The binder in this design covered a stretch of bis(5'-nucleosyl)-tetraphosphatase [asymmetrical] from Candidatus Dependentiae. The surface centred on an exposed strand rich in aromatic side chains, with loops and the start of a helix nearby. Every structure and binding effect described here was computed, not measured in a laboratory.

Target sequence: MKKEFSAGVIVYKLNEKNERMYLLLLYPRGYWDFAKGKLENQESNIEAAIRELKEETNLEANIDINFEYNLEYFFKDYKGQMVHKHVIFFTGQAISQDVVLSQEHLNFQWANFQDSLKQLTFENAKSALTKAEEFLKTS

Starting binder, a 68-residue miniprotein: QVVFGEEGGSGFYIEFKEPPDKELKERLIRVLEELEEREIDFPINFESFNPEELEKLIERLQRILAAN

Co-folded model of the target and the binder:
Amino acid sequence: MKKEFSAGVIVYKLNEKNERMYLLLLYPRGYWDFAKGKLENQESNIEAAIRELKEETNLEANIDINFEYNLEYFFKDYKGQMVHKHVIFFTGQAISQDVVLSQEHLNFQWANFQDSLKQLTFENAKSALTKAEEFLKTS
Amino acid sequence: QVVFGEEGGSGFYIEFKEPPDKELKERLIRVLEELEEREIDFPINFESFNPEELEKLIERLQRILAAN
Repeated sequence: MKKEFSAGVIVYKLNEKNERMYLLLLYPRGYWDFAKGKLENQESNIEAAIRELKEETNLEANIDINFEYNLEYFFKDYKGQMVHKHVIFFTGQAISQDVVLSQEHLNFQWANFQDSLKQLTFENAKSALTKAEEFLKTS
Repeated sequence: QVVFGEEGGSGFYIEFKEPPDKELKERLIRVLEELEEREIDFPINFESFNPEELEKLIERLQRILAAN
């Protein structure tokens, strides 16, 4: 079974009411998720996450080094090959807030925690967000 | 409507509501690998599993293997 490794950032900003807002991306296949992508040769997980955030959204973030969330799932690729995918999510505060999407994404949304839970497509992404919110509330 | 990546147009997707223990996950991996190796088609759509549901999935997949 093919293994696949990706890293991403649950990026947030504070609005004018000091409310935490999370960045969600609409992928071409019609699902909402966080910015993430495959590790490239010799990258650390955090290097890959930062690079993918920049490539997909043009954002940079201050990463909270004490938060990591690992998830895994199984899917078939377009060739019918089974893939066991691992994702590590970091969280971090956006340094800049001007999103410029790459052509890989159809849309984006800044949403508070509750609206982000409703919008996210996958249960594992909702779990990652919940843990990030818990971490950010206590730090 | 849920669609996985550009490679996942078949609707096959398995995730965990609760993480399985190592033994249960290894059993899932073994049954999936054998189905792939033998090129046996099986009808799984997008589903999220707790450990009890995952046990039932593995039993179903093992019956599919035995029937082929």

At the start, the binder's first strand (F12 to F16) lay along the target's E72 to K76. Its first helix covered the target's F74 and M82, and a glycine-rich loop passed near the target's R29 and Y31. Each step made a few swaps in the parent sequence, meaning the best binder up to that point.

## Step 1: Positions 4 and 48

The call on F4→T with S48→K: predicted worse, so both were dropped. Loop residue 4 only grazed the target's R29 either way, and the lysine lay against the target's E123 as serine had, without forming a salt bridge. The binder's E15 lost its hydrogen bond to the E123 backbone, a possible cost.

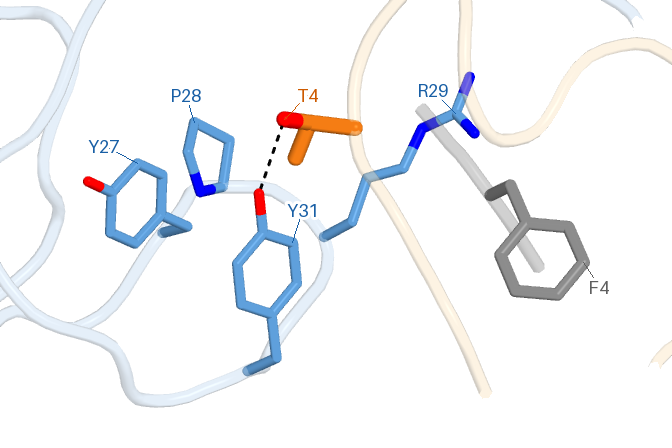
F4→T near the target's R29 and Y31, with the old binder overlaid on the new pose (old side chain gray, new orange, target residues blue). Dashes in these pictures mark polar contacts in a single prediction; the text follows the consensus of the predictions, so the two can differ.

## Step 2: Positions 4, 5 and 48

With F4→W, G5→P and S48→A, the binder was predicted to hold the target just as firmly, and the parent stayed. The broad tryptophan ring rested on the target's R29, but proline only brushed Y31 and F122. Alanine took over serine's contact with E123.

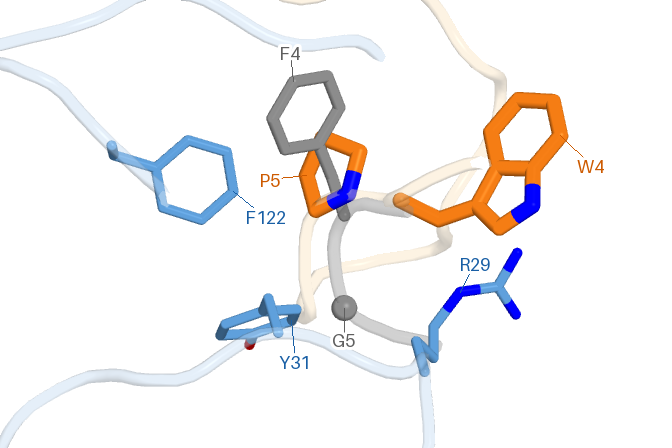
G5→P and F4→W near the target's R29, Y31 and F122.

## Step 3: Positions 5, 6 and 8

The G5→P, E6→D and G8→V variant outperformed the parent sequence in the prediction, and replaced it. All three loop positions had scarcely reached the target. Now each hydrogen-bonded to the target's R29, while P5 leaned on F122 and V8 on F75. D6 nestled against the target's Y27 and Y31, its backbone bonding to Y31 and Y78. Replacing two flexible glycines plausibly steadied the loop, though no single swap can take the credit.

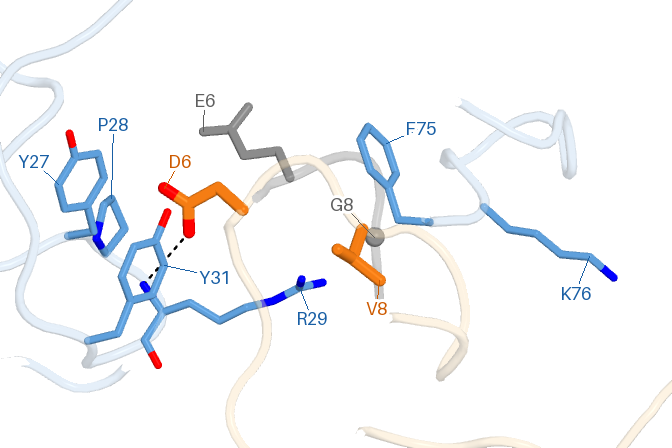
E6→D and G8→V among the target's Y27, R29, Y31 and F75.

## Step 4: Positions 5 and 36

P5→Q with E36→L came out worse in the model and was discarded. Glutamine touched the target's Y73 and F122 but lacked proline's backbone bond to R29. In the helix, leucine could not reproduce glutamate's hydrogen bond to the target's M82 backbone. Either loss could have mattered.

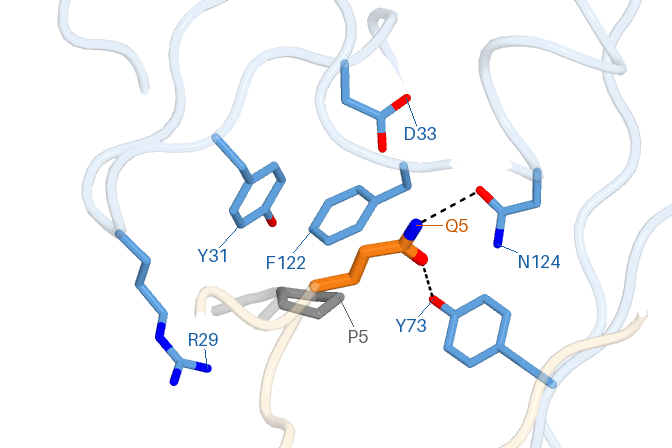
P5→Q near the target's R29, Y73 and F122.

## Step 5: Positions 4, 6 and 12

With F4→W, D6→E and F12→L, the expected grip was about the same, so the parent stood. Tryptophan again met the target's R29, and E6 kept aspartate's hydrogen bonds, suggesting that either acid suited the rearranged loop. On the strand, leucine gave up the target's F74 and F75 but gained a backbone bond with K76.

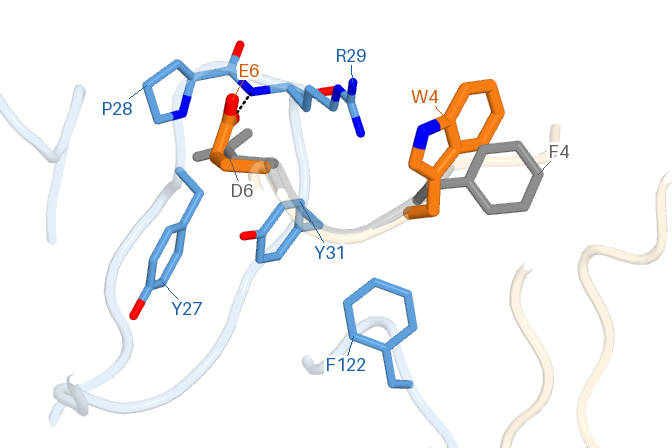
D6→E and F4→W beside the target's P28, R29 and Y31.

## Step 6: Positions 5 and 17

The P5→E and K17→P variant was predicted to perform far worse than the parent and was rejected. Residue 5 left the target's R29 and F122 for Y78, and the binder's D6 lost its own bond to Y78. P17 made a new contact with the target's E123, apparently too little to offset a disturbed loop.

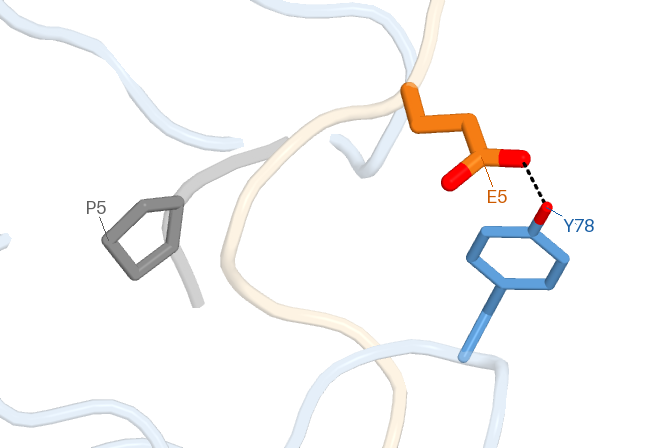
P5→E by the target's Y78, with the old binder overlaid on the new pose.

## Step 7: Positions 12 and 15

For F12→L with E15→D, the computed call was no real difference, and neither was kept. Leucine retained most of phenylalanine's neighbours. The shorter acid no longer reached the target's E123 but still bonded to both the backbone and side chain of N124, which may have been enough.

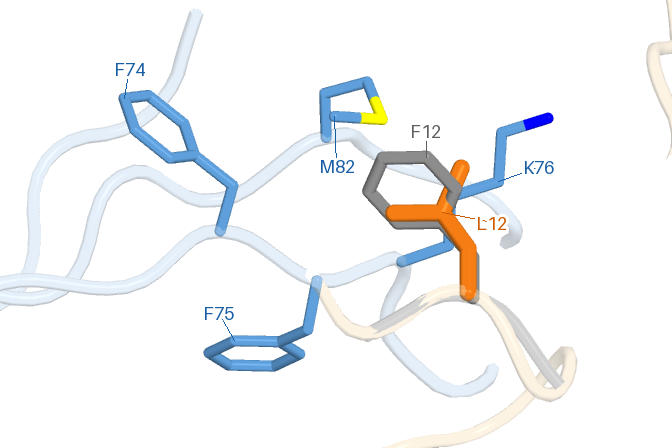
F12→L against the target's F75, K76 and M82.

## Step 8: Positions 9 and 15

With G9→F and E15→T, the modelled binder held on less firmly, leaving the parent in place. Glycine's backbone bond with the target's K76 vanished, and phenylalanine found no stable partner. Threonine, short and uncharged, touched the target's Y73 but lost every bond to E123 and N124. Backbone amides at the start of a helix generally welcome a carboxylate, which threonine cannot supply.

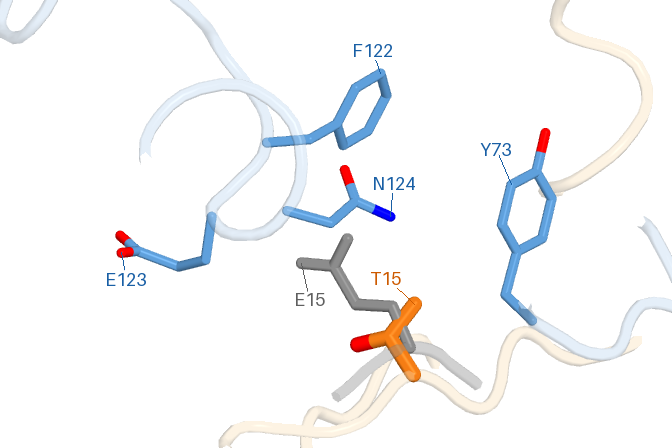
E15→T near the target's Y73, E123 and N124.

## Step 9: Positions 4 and 12

The F4→W and F12→L variant was predicted to be on par with the parent, which remained. As in step 5, tryptophan settled on the target's R29, while leucine traded F74 and F75 for a backbone bond with K76. Gains and losses may have cancelled.

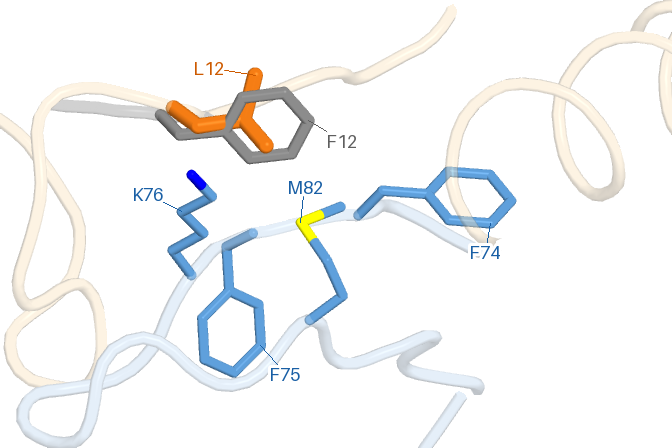
F12→L beside the target's F74, F75, K76 and M82.

## Step 10: Positions 4 and 7

F4→Y with E7→M drew a worse prediction and went no further. Tyrosine stayed as peripheral as phenylalanine. E7, although close to the target's like-charged E4, had formed a salt bridge with K85 and a hydrogen bond to Y73. Methionine made neither, and the binder's P5 and D6 lost their bonds to the target's R29, suggesting that glutamate helped position the loop.

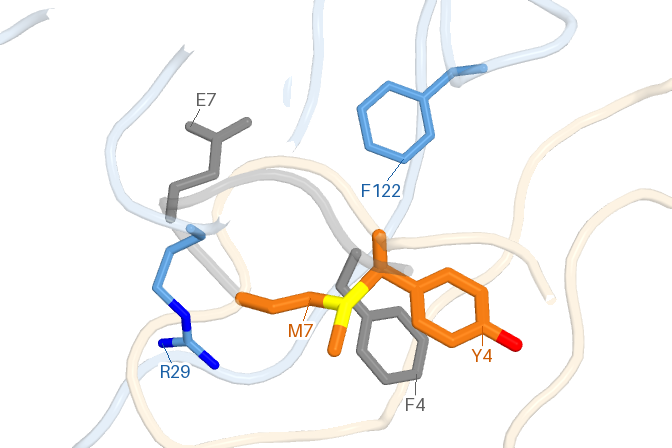
E7→M and F4→Y near the target's R29 and F122, with the old binder overlaid on the new pose.

## Step 11: Positions 12 and 15

With F12→I and E15→Q, the predicted hold weakened, so the parent was retained. Isoleucine made much the same contacts as leucine had. Glutamine kept one bond to the target's N124 but none to the E123 or N124 backbone, and the binder's Y13 also let go of N124. This hinted that charge mattered at position 15, though isoleucine may have contributed.

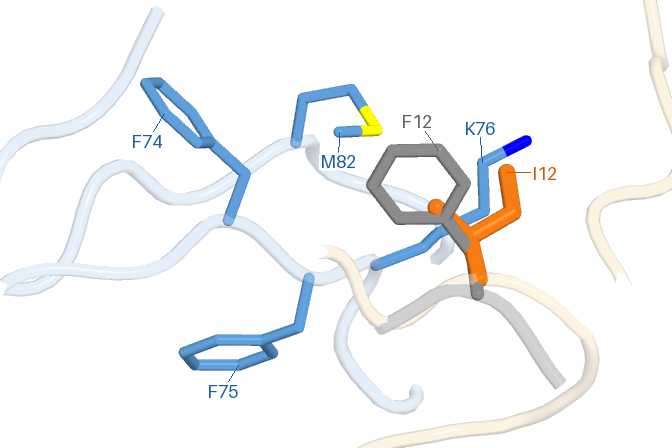
F12→I beside the target's F74, K76 and M82.

## Step 12: Positions 13 and 46

The Y13→N and F46→V variant fell far below the parent in the model and was set aside. Tyrosine had lain against the target's Y73 and F122 while hydrogen-bonding to N124, whereas the small asparagine only skimmed that aromatic patch. Valine still reached F122, but the binder's P5 and D6 lost their bonds to the target's R29. Removing two rings probably left the loop poorly supported.

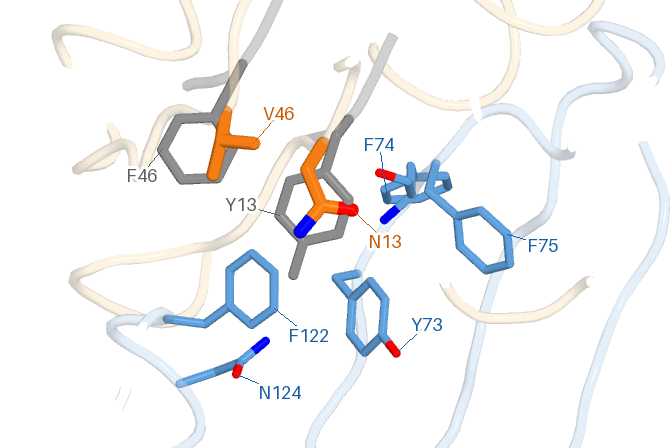
Y13→N and F46→V near the target's Y73, F122 and N124.

## Step 13: Positions 14, 32 and 46

The call on I14→L, L32→S and F46→L: predicted far worse, and none was adopted. L14 kept the backbone pairing with the target's F74, and L46 still met F122. The clearest loss was in the helix, where L32 had covered the target's hydrophobic M1, F74 and M82. Small, polar serine hardly reached them, making it the likeliest cause.

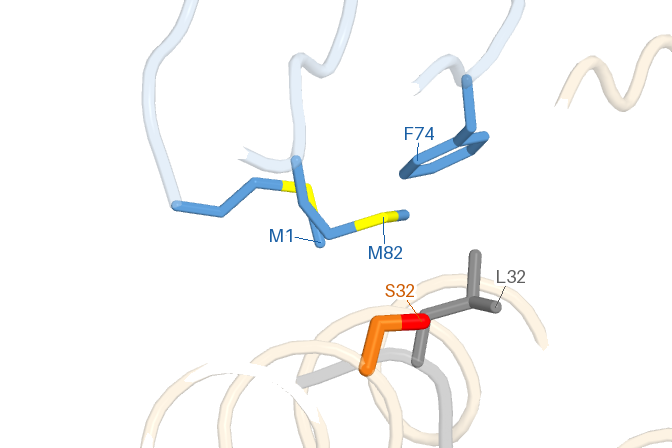
L32→S facing the target's M1, F74 and M82.

## Step 14: Positions 9, 16 and 32

With G9→W, F16→I and L32→K, the predicted hold was far weaker, and the parent carried on. The model could not place this binder reliably, so its contacts were unknown. In the parent, G9 bonded to the target's K76, and both F16 and L32 covered F74. Putting a charge on that greasy patch was one plausible problem among three.

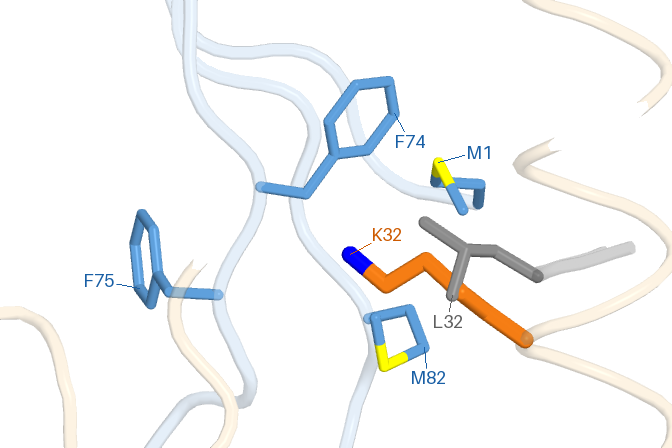
L32→K with the target's M1, F74 and M82.

## Step 15: Positions 48 and 61

The S48→A and L61→I variant was predicted to beat the parent and became the new one. Alanine, in the second strand, sat against the target's E123, which serine had only grazed in the parent. Residue 61, in the second helix, had no lasting target contact either way. S48→A had also appeared in the neutral step 2, and the contacts did not clearly explain the gain.

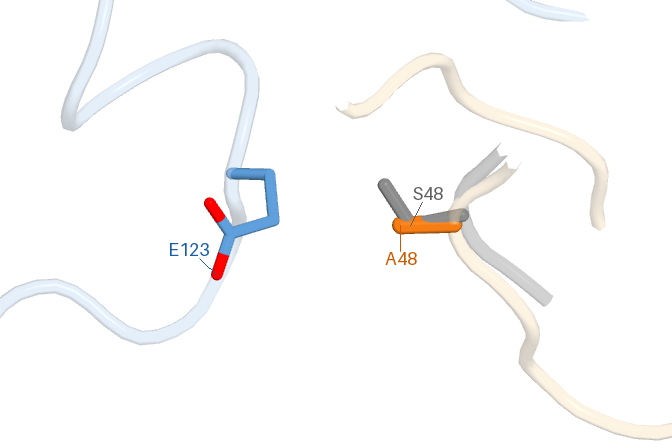
S48→A next to the target's E123.

## Step 16: Positions 12 and 36

F12→L with E36→I was computed to be worse and was not carried forward. Leucine kept all of phenylalanine's contacts. Isoleucine touched the target's M1 and M82 but lost the hydrogen bond to the M82 backbone, and the binder's L32 slipped off M82. Step 4 showed the same two losses, pointing to position 36.

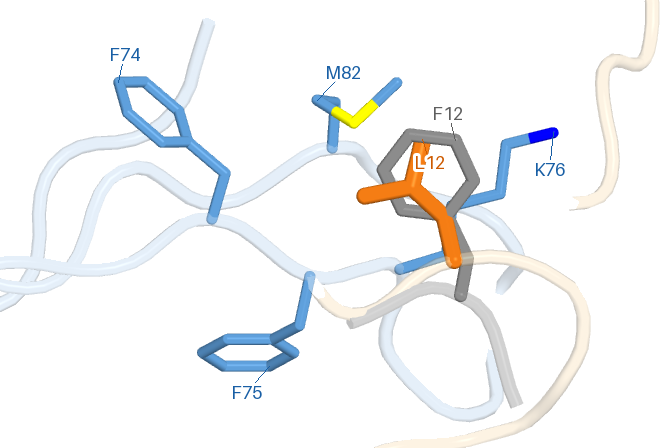
F12→L among the target's F74, F75, K76 and M82.

## Step 17: Positions 4 and 46

With F4→W and F46→P, the binder was predicted to hold more firmly, and it became the parent. Tryptophan lay on the target's R29, while proline largely withdrew from F122. The binder's V3 gained contact with the target's T121, and its S10 with K76. Since F4→W had appeared only in neutral steps, proline or the combination may have helped the loop settle.

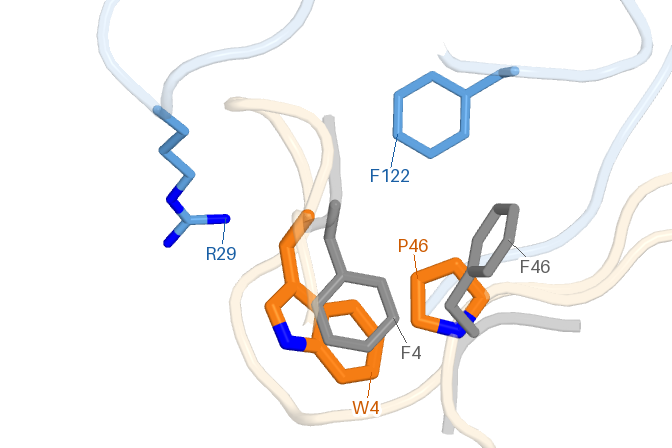
F4→W and F46→P near the target's R29 and F122.

## Step 18: Positions 7 and 12

The E7→P and F12→L variant did far worse than the parent in the prediction and was dropped. Proline touched the target's F75 and F122 but forfeited the bonds to K85 and Y73, and the binder's W4 and P5 came away from the target's R29. Leucine lost some packing but had been tolerated before, so the missing glutamate was the stronger suspect.

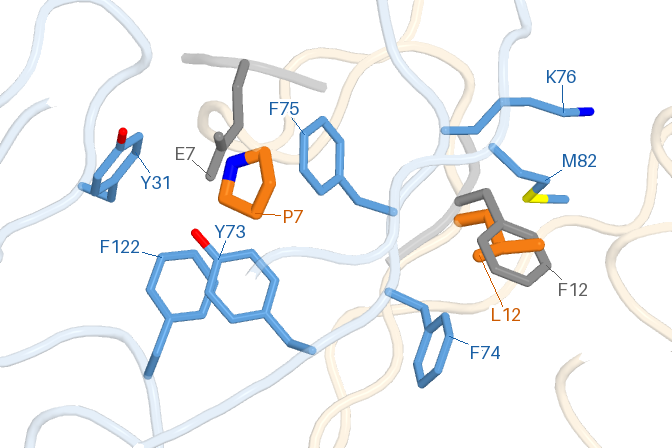
E7→P and F12→L near the target's Y73, F75, M82 and F122.

## What the target wanted

The best design came from step 17 and carried F4→W, G5→P, E6→D, G8→V, F46→P, S48→A and L61→I. It was predicted to bind far better than the starting binder, with a confidently modelled interface.

Final binder: QVVWPDEVGSGFYIEFKEPPDKELKERLIRVLEELEEREIDFPINPEAFNPEELEKLIERIQRILAAN

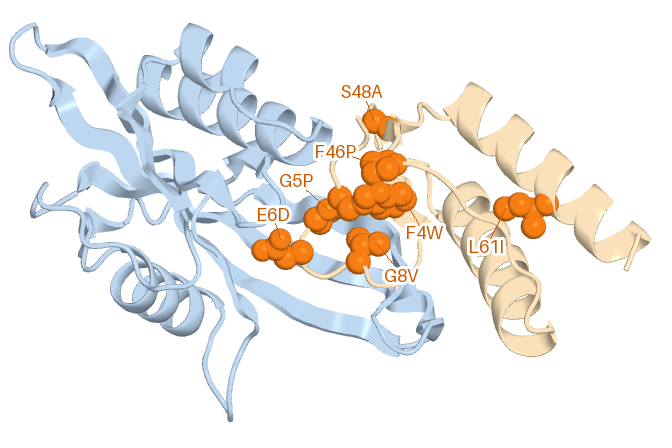
The whole final complex, with the target pale blue, the binder pale orange and the changed side chains as orange spheres.

Because the swaps came in groups, the preferences at each position were inferences. In the binder's loop, the predictions favored proline at 5, an acid at 6 and valine at 8, all bonded to the target's R29. They also favored glutamate at 7, reaching the target's K85 and Y73, and glycine at 9, paired with K76.

On the binder's strand, they favored phenylalanine or leucine at 12, tyrosine at 13 against the target's Y73 and F122, and an acid at 15 for N124. The target's patch of M1, F74 and M82 suited hydrophobic cover from the binder's F16 and L32, with E36 bonding to the M82 backbone at its edge.

The changes to avoid, as modelled, were replacing P5, removing the acid at 7 or 15, adding bulk at 9, shrinking Y13, making position 32 polar and making position 36 hydrophobic.